The target is a DUF3168 domain-containing protein.

Target sequence: MSSSPDIIKDASDALKPISDRKIIVMQGWYDKNIHDKHVTLWDLGENDENYSDDDAEGVTLSVQVTIFSESDEVELAREIKSLMKANDFSFDGRNGDDSKPEDGIYMKAQRFSKFYETEE

Starting minibinder sequence: PSLREILDDIELNYRIMLAAFLKFARQRVREGRGMSRAETIRSIQRLLRQYQRAFERVLARYLAEQ

This is the structural model for those sequences.
């Protein structure tokens, strides 16, 4: 229980190849002071659906992985999806339409989930 | 950073949260064939709650670091 699921740590570990090549991967939100692309992780938690329907064997947690960049980072988004899936995350939300938090900045958001057993 | 700059950061990231929520909410409307209108609205409400809780966590972390 005290070494309970930590989806942010697990997502960070999955994306280590990206952070190893000096792309910032961080828990947080858009930081306009970062003058290069950066990847943010949002802990979306669990929802009542898992609680109401599960057999009490575990919990599904969700995370949003968002790229902010001056470029349209289609290939980085595909790499993130591949890395997350290789590390037992499920892809739950498509890389949807680009939204711009401000002029010249592209945002690509993807949603993932991972099942954690309650007891092992 | 000044208090004004902190509030500007909060405002900007609130708009970013709303944009992400709306993107995925619109996706559920497009993909929700076979669901009733009421079921779709409940799905969107759960999505909104998810994003609101996430924003609160990120905001609390941000403020604690200031």
């Amino acid at each position: 229980m005290s070494s309970s699921p930590d989806i942010i740590k697990d997502a960070s570990d999955a994306l280590k190849p990206i952070s190893d090549r000096k792309i910032i991967v961080m828990q947080g939100w858009y930081d306009k002071n970062i003058h290069d692309k950066h990847v943010t992780l949002w802990d979306l938690g669990e929802n009542d659906e898992n609680y109401s329907d599960d057999d009490a064997e575990g919990v599904t947690l969700s995370v949003q992985v968002t790229i902010f960049s001056e470029s349209d980072e289609v290939e980085l988004a595909r790499e993130i999806k591949s890395l997350m899936k290789a590390n037992d995350f499920s892809f739950d939300g498509r890389n949807g339409d680009d939204s711009k938090p401000e002029d010249g900045i592209y945002m690509k958001a993807q949603r993932f989930s991972k099942f954690y057993e309650t007891e092992e | 950073p000044s208090l004004r700059e902190i509030l500007d950061d909060i405002e900007l990231n609130y708009r970013i949260m709303l944009a992400a929520f709306l993107k995925f909410a619109r996706q559920r409307v497009r993909e929700g064939r076979g669901m009733s209108r009421a079921e779709t609205i409940r799905s969107i409400q759960r999505l909104l709650r998810q994003y609101q809780r996430a924003f609160e966590r990120v905001l609390a972390r941000y403020l604690a670091e200031q």

All structures and outcomes here are computed predictions, and none has been verified by measurement.

## Mutant 1: I10L/N13W

In the binder's first helix, I10 and N13 both rest against target W29, and N13 also hydrogen-bonds to the backbone of target Y30. The predicted call on I10L/N13W is worse than the starting design, which remains the incumbent, or best design so far.

L10 has no lasting contact, while W13 lies against target W29 and W42 without the backbone bond. Added aromatic surface may be poor compensation for that bond, although either substitution could be responsible.

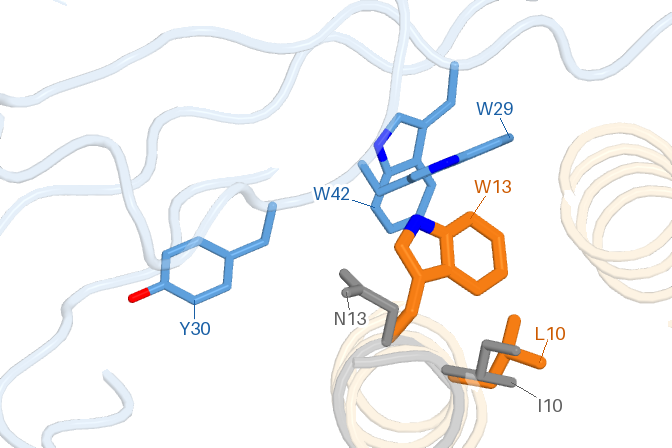
I10L/N13W beside target W29, Y30 and W42, with old side chains in gray, new ones in orange and target residues in blue. Here and below, any dashes link polar atoms that lie close in one sampled model; some don't hold up in repeat predictions, and the text doesn't count them.

## Mutant 2: I10R/R46N

This pair replaces binder I10, which touches target W29, and second-helix R46, which forms a salt bridge with target E49. In the model, the I10R/R46N mutant looks like a step backward.

R10 finds no steady partner. N46 touches target D48 and bonds to its backbone, while binder A54, V58 and L59 lose some packing. The cost plausibly comes from giving up both nonpolar contact and a charge pair.

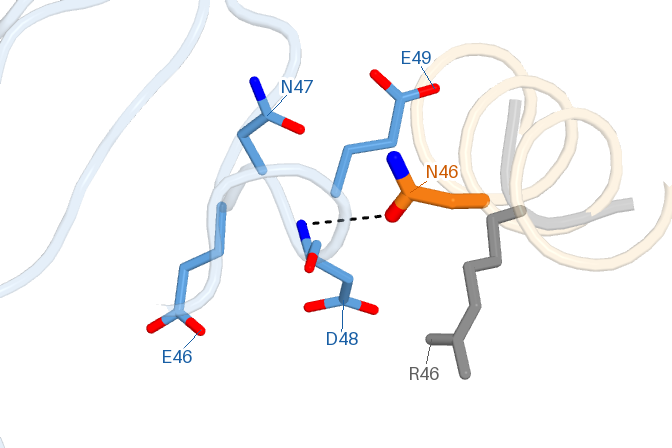
R46N with target E46, N47, D48 and E49.

## Mutant 3: Y51N

Y51, in the binder's second helix, lies against target strand residues W42, L44 and Q64, and hydrogen-bonds to Q64 and R111. The modelled complex bearing Y51N is likely looser than the incumbent's.

N51 keeps the bond to target R111 but none of the packing. A small amide apparently cannot replace a ring that covers nonpolar surface while presenting a hydroxyl at its tip.

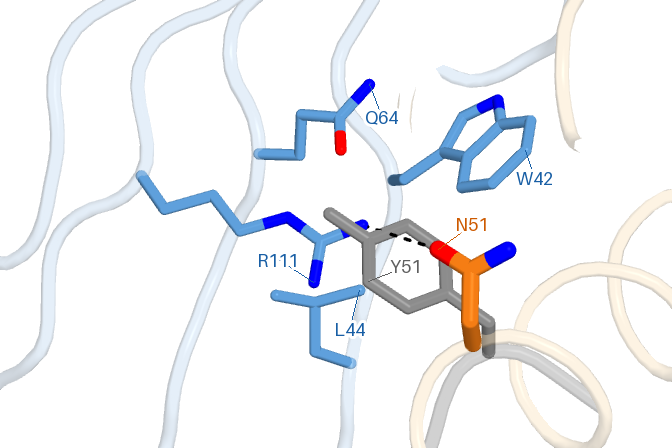
Y51N with target W42, L44, Q64 and R111.

## Mutant 4: R57M

Farther along the same helix, binder R57 hydrogen-bonds to the backbone of target D43. Under R57M, interaction with the target is predicted to be disfavoured.

Methionine makes no stable contact, and packing fades between binder I10, A54 and V58 and target W29, L44 and G28, respectively. These wider losses may matter more than the missing hydrogen bond.

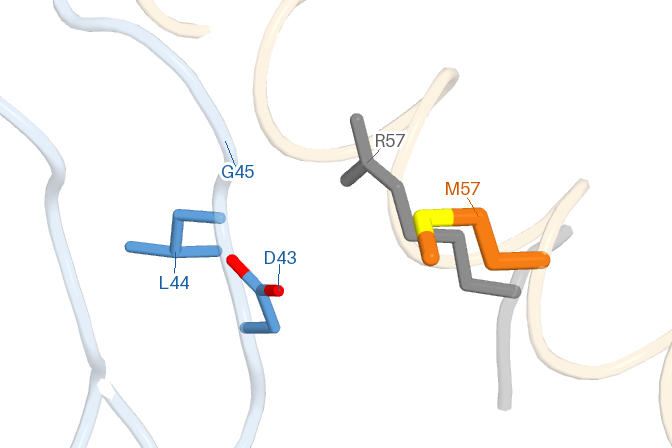
R57M with target D43, L44 and G45.

## Mutant 5: R46M/R53L

Both arginines belong to the binder's second helix, where R46 pairs with target E49 and R53 has no regular partner. Where R46M/R53L is made, predicted affinity slips.

M46 leans on target D48, and L53 only grazes target G45. Binder R57 gains a salt bridge to target D43, but binder I10, A54 and F55 lose packing. Nonpolar side chains probably suit this acidic loop poorly, though the two effects cannot be separated.

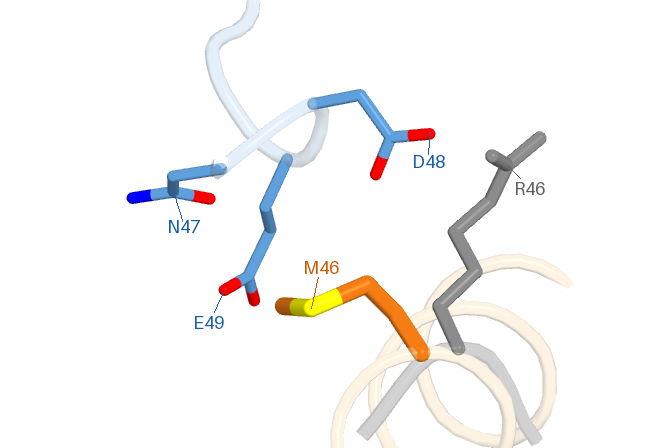
R46M with target N47, D48 and E49.

## Mutant 6: V58Q

V58, late in the binder's second helix, sits against target G28, W29 and W42. The computed call on V58Q is better, and this mutant becomes the incumbent.

Q58 stays against target G28 and W29, and binder L12 gains contact with target E102. Glutamine may suit the exposed backbone of this loop, but the contacts do not clearly explain the gain.

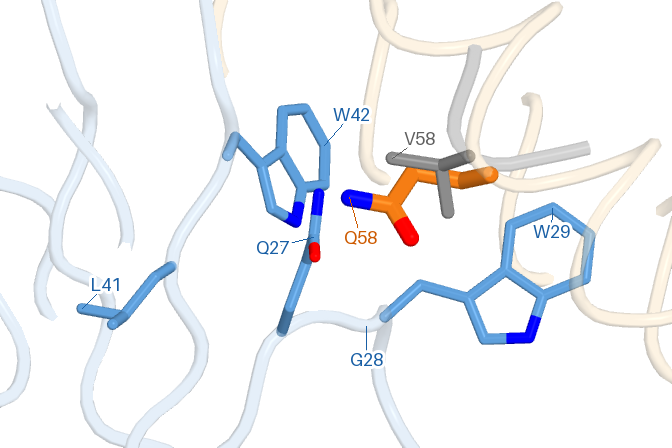
V58Q with target Q27, G28, W29, L41 and W42.

## Mutant 7: Y62F

Near the binder's C-terminus, Y62 rests on target W29. The Y62F mutant looks like a wash in the prediction, so tyrosine stays.

F62 meets the same tryptophan, suggesting that the ring supplies the contact and the hydroxyl adds little.

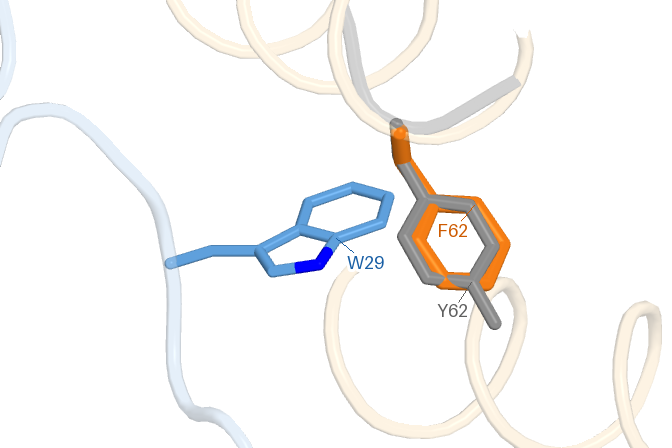
Y62F with target W29.

## Mutant 8: I16F/A20L

In the binder's first helix, I16 contacts target Y30, W42, F68, P101 and M107, while A20 only brushes target Q64 and M107. The complex bearing I16F/A20L is predicted to be tighter than the incumbent's, and both substitutions are carried forward with V58Q.

F16 nestles among target Y30, F68, E102, D103, I105 and M107, and L20 presses on M107. Binder R15 also gains a salt bridge to target D103. The larger side chains probably fill this largely hydrophobic patch more completely, but the credit belongs to the pair.

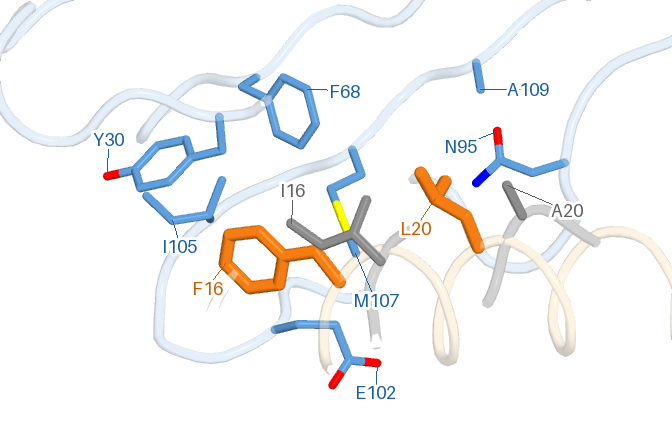
I16F/A20L with target Y30, F68, N95, E102, I105, M107 and A109.

## Mutant 9: F16W

This substitution enlarges the ring of binder F16, which lies among target Y30, F68, E102, D103, I105 and M107. Under F16W, the interaction is expected to be strongly disfavoured.

W16 loses touch with target Y30 and D103, and binder K23 loses hydrogen bonds to the backbone of target G96 and K100. The indole seems too bulky to sit as phenylalanine does, and may disturb the neighbouring loop.

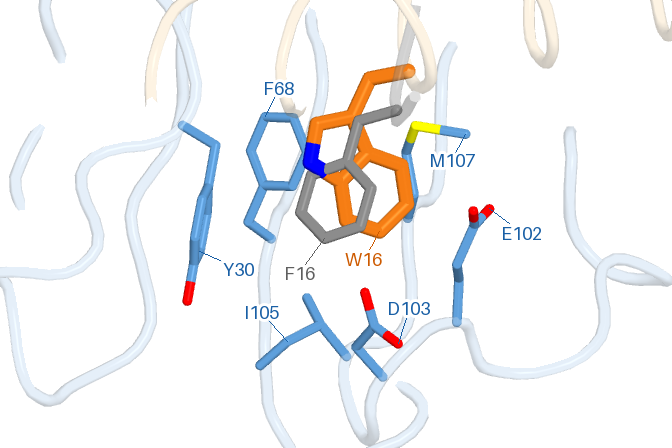
F16W with target Y30, F68, E102, D103, I105 and M107.

## Mutant 10: L20M

Binder L20, a helical turn beyond F16, contacts target M107. Where L20M is made, modelled affinity is essentially preserved, and the incumbent keeps leucine.

M20 touches target W42 as well as M107. The position appears to accept either of these similarly sized hydrophobic side chains.

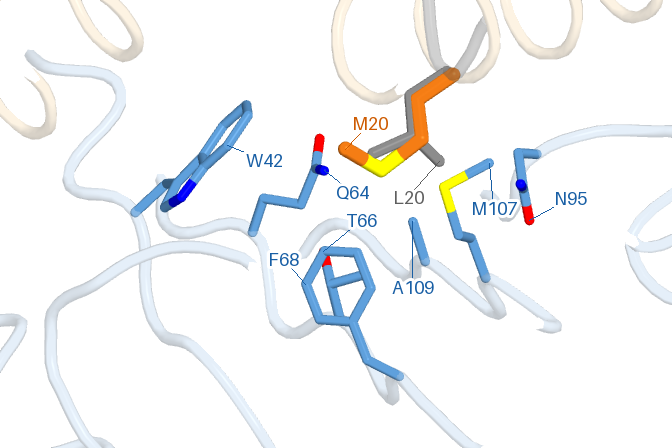
L20M with target W42, Q64, T66, F68, N95, M107 and A109.

## Mutant 11: E56R

E56R reverses the charge at a position in the binder's second helix that has no persistent target contact. The predicted call is no real difference, and the substitution is not kept.

R56 does not engage the target either, which probably explains the tolerance. Binder R57 loses its bond to the backbone of target D43, suggesting that this bond is dispensable.

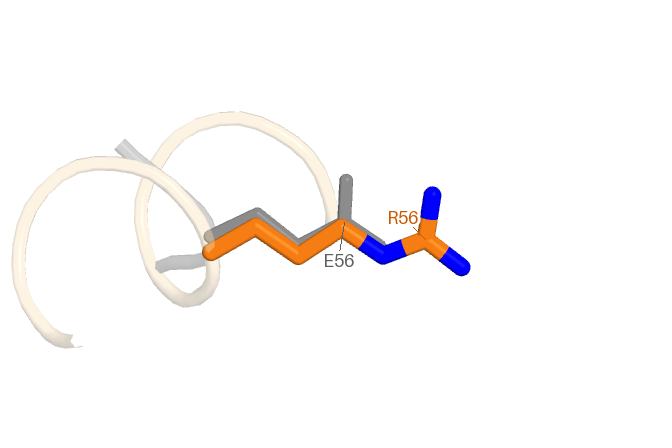
E56R, with no target residue near enough to draw.

## Mutant 12: F55V/Q58M

In the incumbent's second helix, F55 touches target W29, while Q58 now contacts target G28, W29 and W42 and hydrogen-bonds to the G28 backbone. In the model, F55V/Q58M looks like a large step backward.

Neither new residue holds a contact, and the binder shifts on the target. Binder F16 leaves target F68, and binder Y51 leaves target W42. The original pair probably helps set the binder's orientation, although their separate shares are unknown.

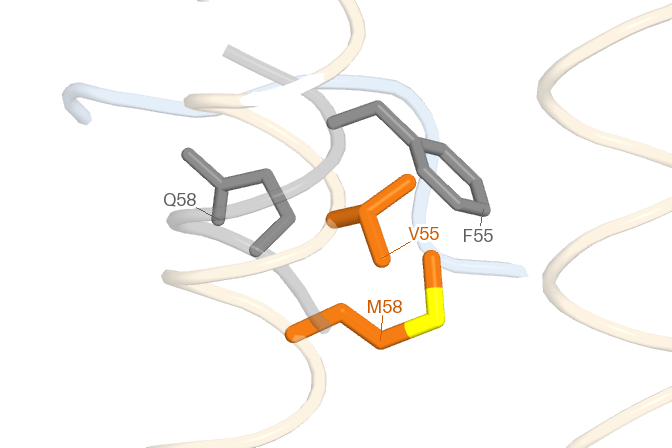
F55V/Q58M, with the old binder laid onto the new pose and no target residue near enough to draw.

## Mutant 13: F16Q

Here a polar amide replaces the ring of binder F16 in the pocket lined by target Y30, F68, E102, D103, I105 and M107. The modelled complex bearing F16Q is likely far looser than the incumbent's.

Q16 retains only target Y30 and M107, and the salt bridge from binder R15 to target D103 disappears. Glutamine presumably offers too little nonpolar surface to fill the pocket.

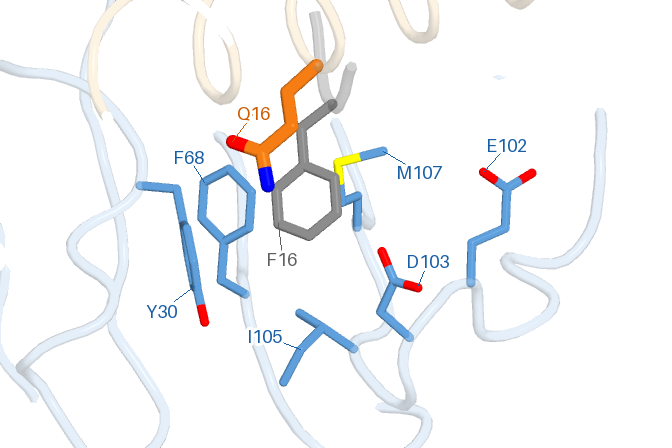
F16Q with target Y30, F68, E102, D103, I105 and M107.

## Mutant 14: Q27Y

Q27, late in the binder's first helix, lies against target loop residue G96. Under Q27Y, the interaction is computed to be disfavoured.

Y27 still touches target G96, while binder F24 loses target Q64 and binder L20 gains target N95. The ring adds bulk without finding a new partner, but these small changes leave the cause unclear.

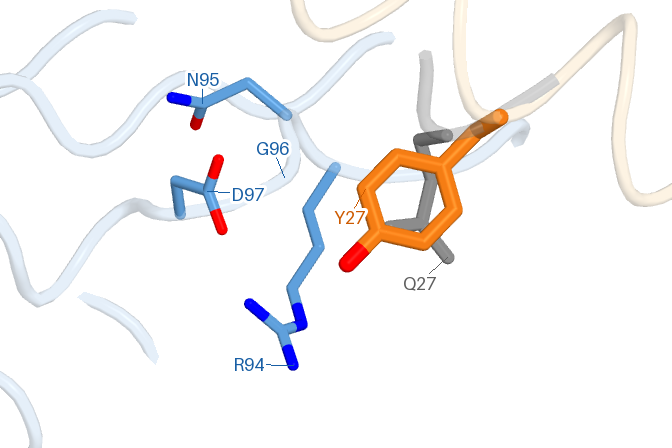
Q27Y with target R94, N95, G96 and D97.

## Mutant 15: R30S/R57S

Binder R30, in the first helix, skims target G96 and D97, and binder R57 bonds to the backbone of target D43. Where R30S/R57S is made, predicted affinity holds about level, and the incumbent stands.

Neither serine engages the target, while binder F55 gains contact with target W42. Neither arginine seems essential in this design, so the setback with R57M probably reflects more than its lost hydrogen bond.

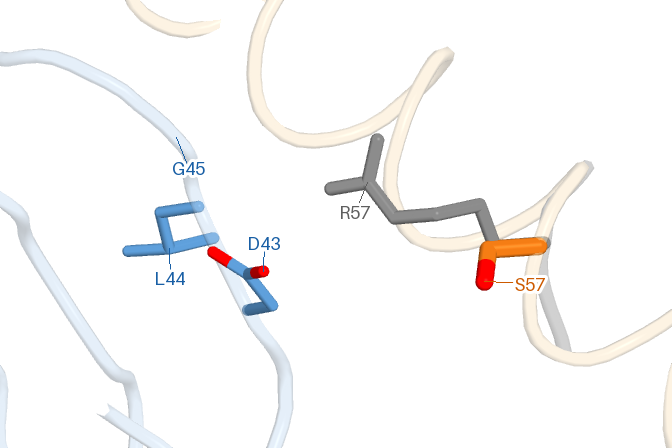
R57S with target D43, L44 and G45.

## Mutant 16: L47R

L47, in the binder's second helix, makes only glancing contact with target R111. The predicted call on L47R is better, and the substitution joins the incumbent.

R47 forms a salt bridge with target E49 and lies along target R111. Although this brings like charges together, arginines can stack when an acid is nearby, and the new pairing and packing probably outweigh the repulsion.

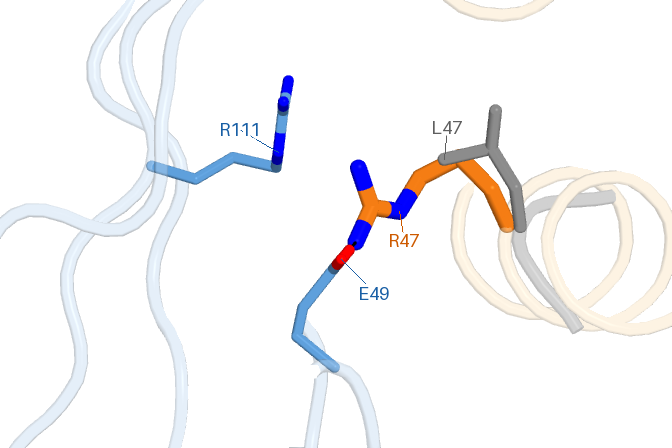
L47R with target E49 and R111.

## Mutant 17: L20T/R30H

In the new incumbent's first helix, L20 touches target T66 and M107 and bonds through its backbone to target N95, while R30 forms a salt bridge with target D97. The L20T/R30H mutant looks like a major step backward in the prediction.

T20 keeps the backbone bond but loses the packing, and H30 has no steady partner. Short, polar threonine may leave the hydrophobic patch underfilled, though the lost salt bridge could also contribute.

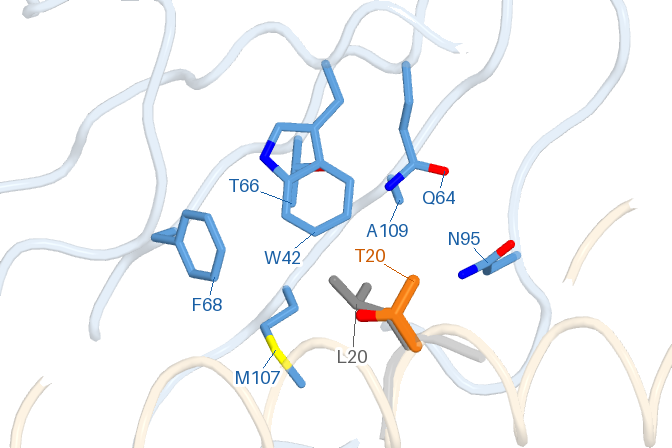
L20T with target W42, Q64, T66, F68, N95, M107 and A109.

## Mutant 18: F16R

F16R places a positive charge where the binder's phenyl ring meets target Y30, F68, I105 and M107 and the acidic E102 and D103. The complex bearing F16R is predicted to be far looser than the incumbent's.

R16 keeps much of the packing and pairs with target D103, but binder R15 loses its own bridge to that residue, and binder N13 no longer lies against target Y30. One charge pair merely replaces another, and a flexible, charged chain probably fits the pocket less well than a ring.

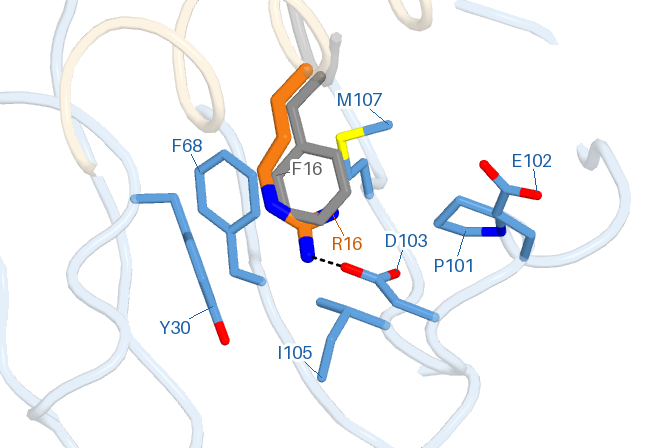
F16R with target Y30, F68, P101, E102, D103, I105 and M107.

## What the target wants

The best design overall is I16F/A20L/L47R/V58Q, which is predicted to be far better than the start and has a confidently modelled interface.

Final sequence: PSLREILDDIELNYRFMLALFLKFARQRVREGRGMSRAETIRSIQRRLRQYQRAFERQLARYLAEQ

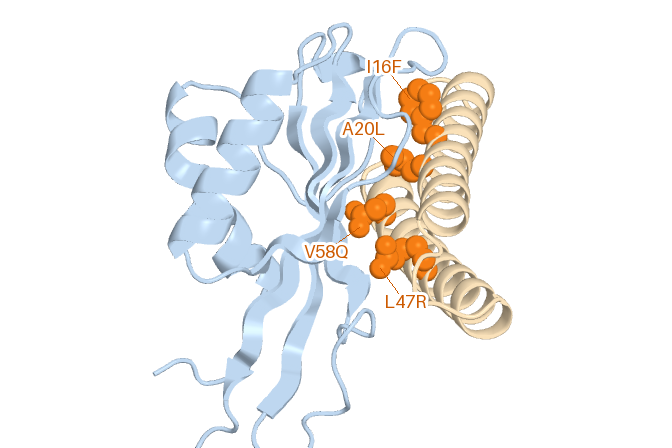
The final complex, with the target in pale blue, the binder in pale orange and side chains that differ from the start as orange spheres.

On the binder's first helix, the predictions favour well-fitted hydrophobic residues facing the patch around target F68 and M107. Position 16 prefers phenylalanine by a wide margin over bulkier tryptophan, polar glutamine or charged arginine. Position 20 takes leucine or methionine, and asparagine at 13 supplies a bond to the backbone of target Y30.

On the second helix, they favour tyrosine at 51 against target W42 and Q64, and phenylalanine at 55 together with glutamine at 58 beside target G28 and W29. Either tyrosine or phenylalanine serves at 62. Arginine at 47, and probably at 46, complements the acidic loop containing target D48 and E49, whereas binder position 56 tolerates a charge reversal.

The predictions argue against shrinking binder Y51 to asparagine, or placing tyrosine at 27 or methionine at 57. They also disfavour the paired substitutions that remove N13 or R46, and especially L20T/R30H and F55V/Q58M, which each give up both packing and a polar interaction.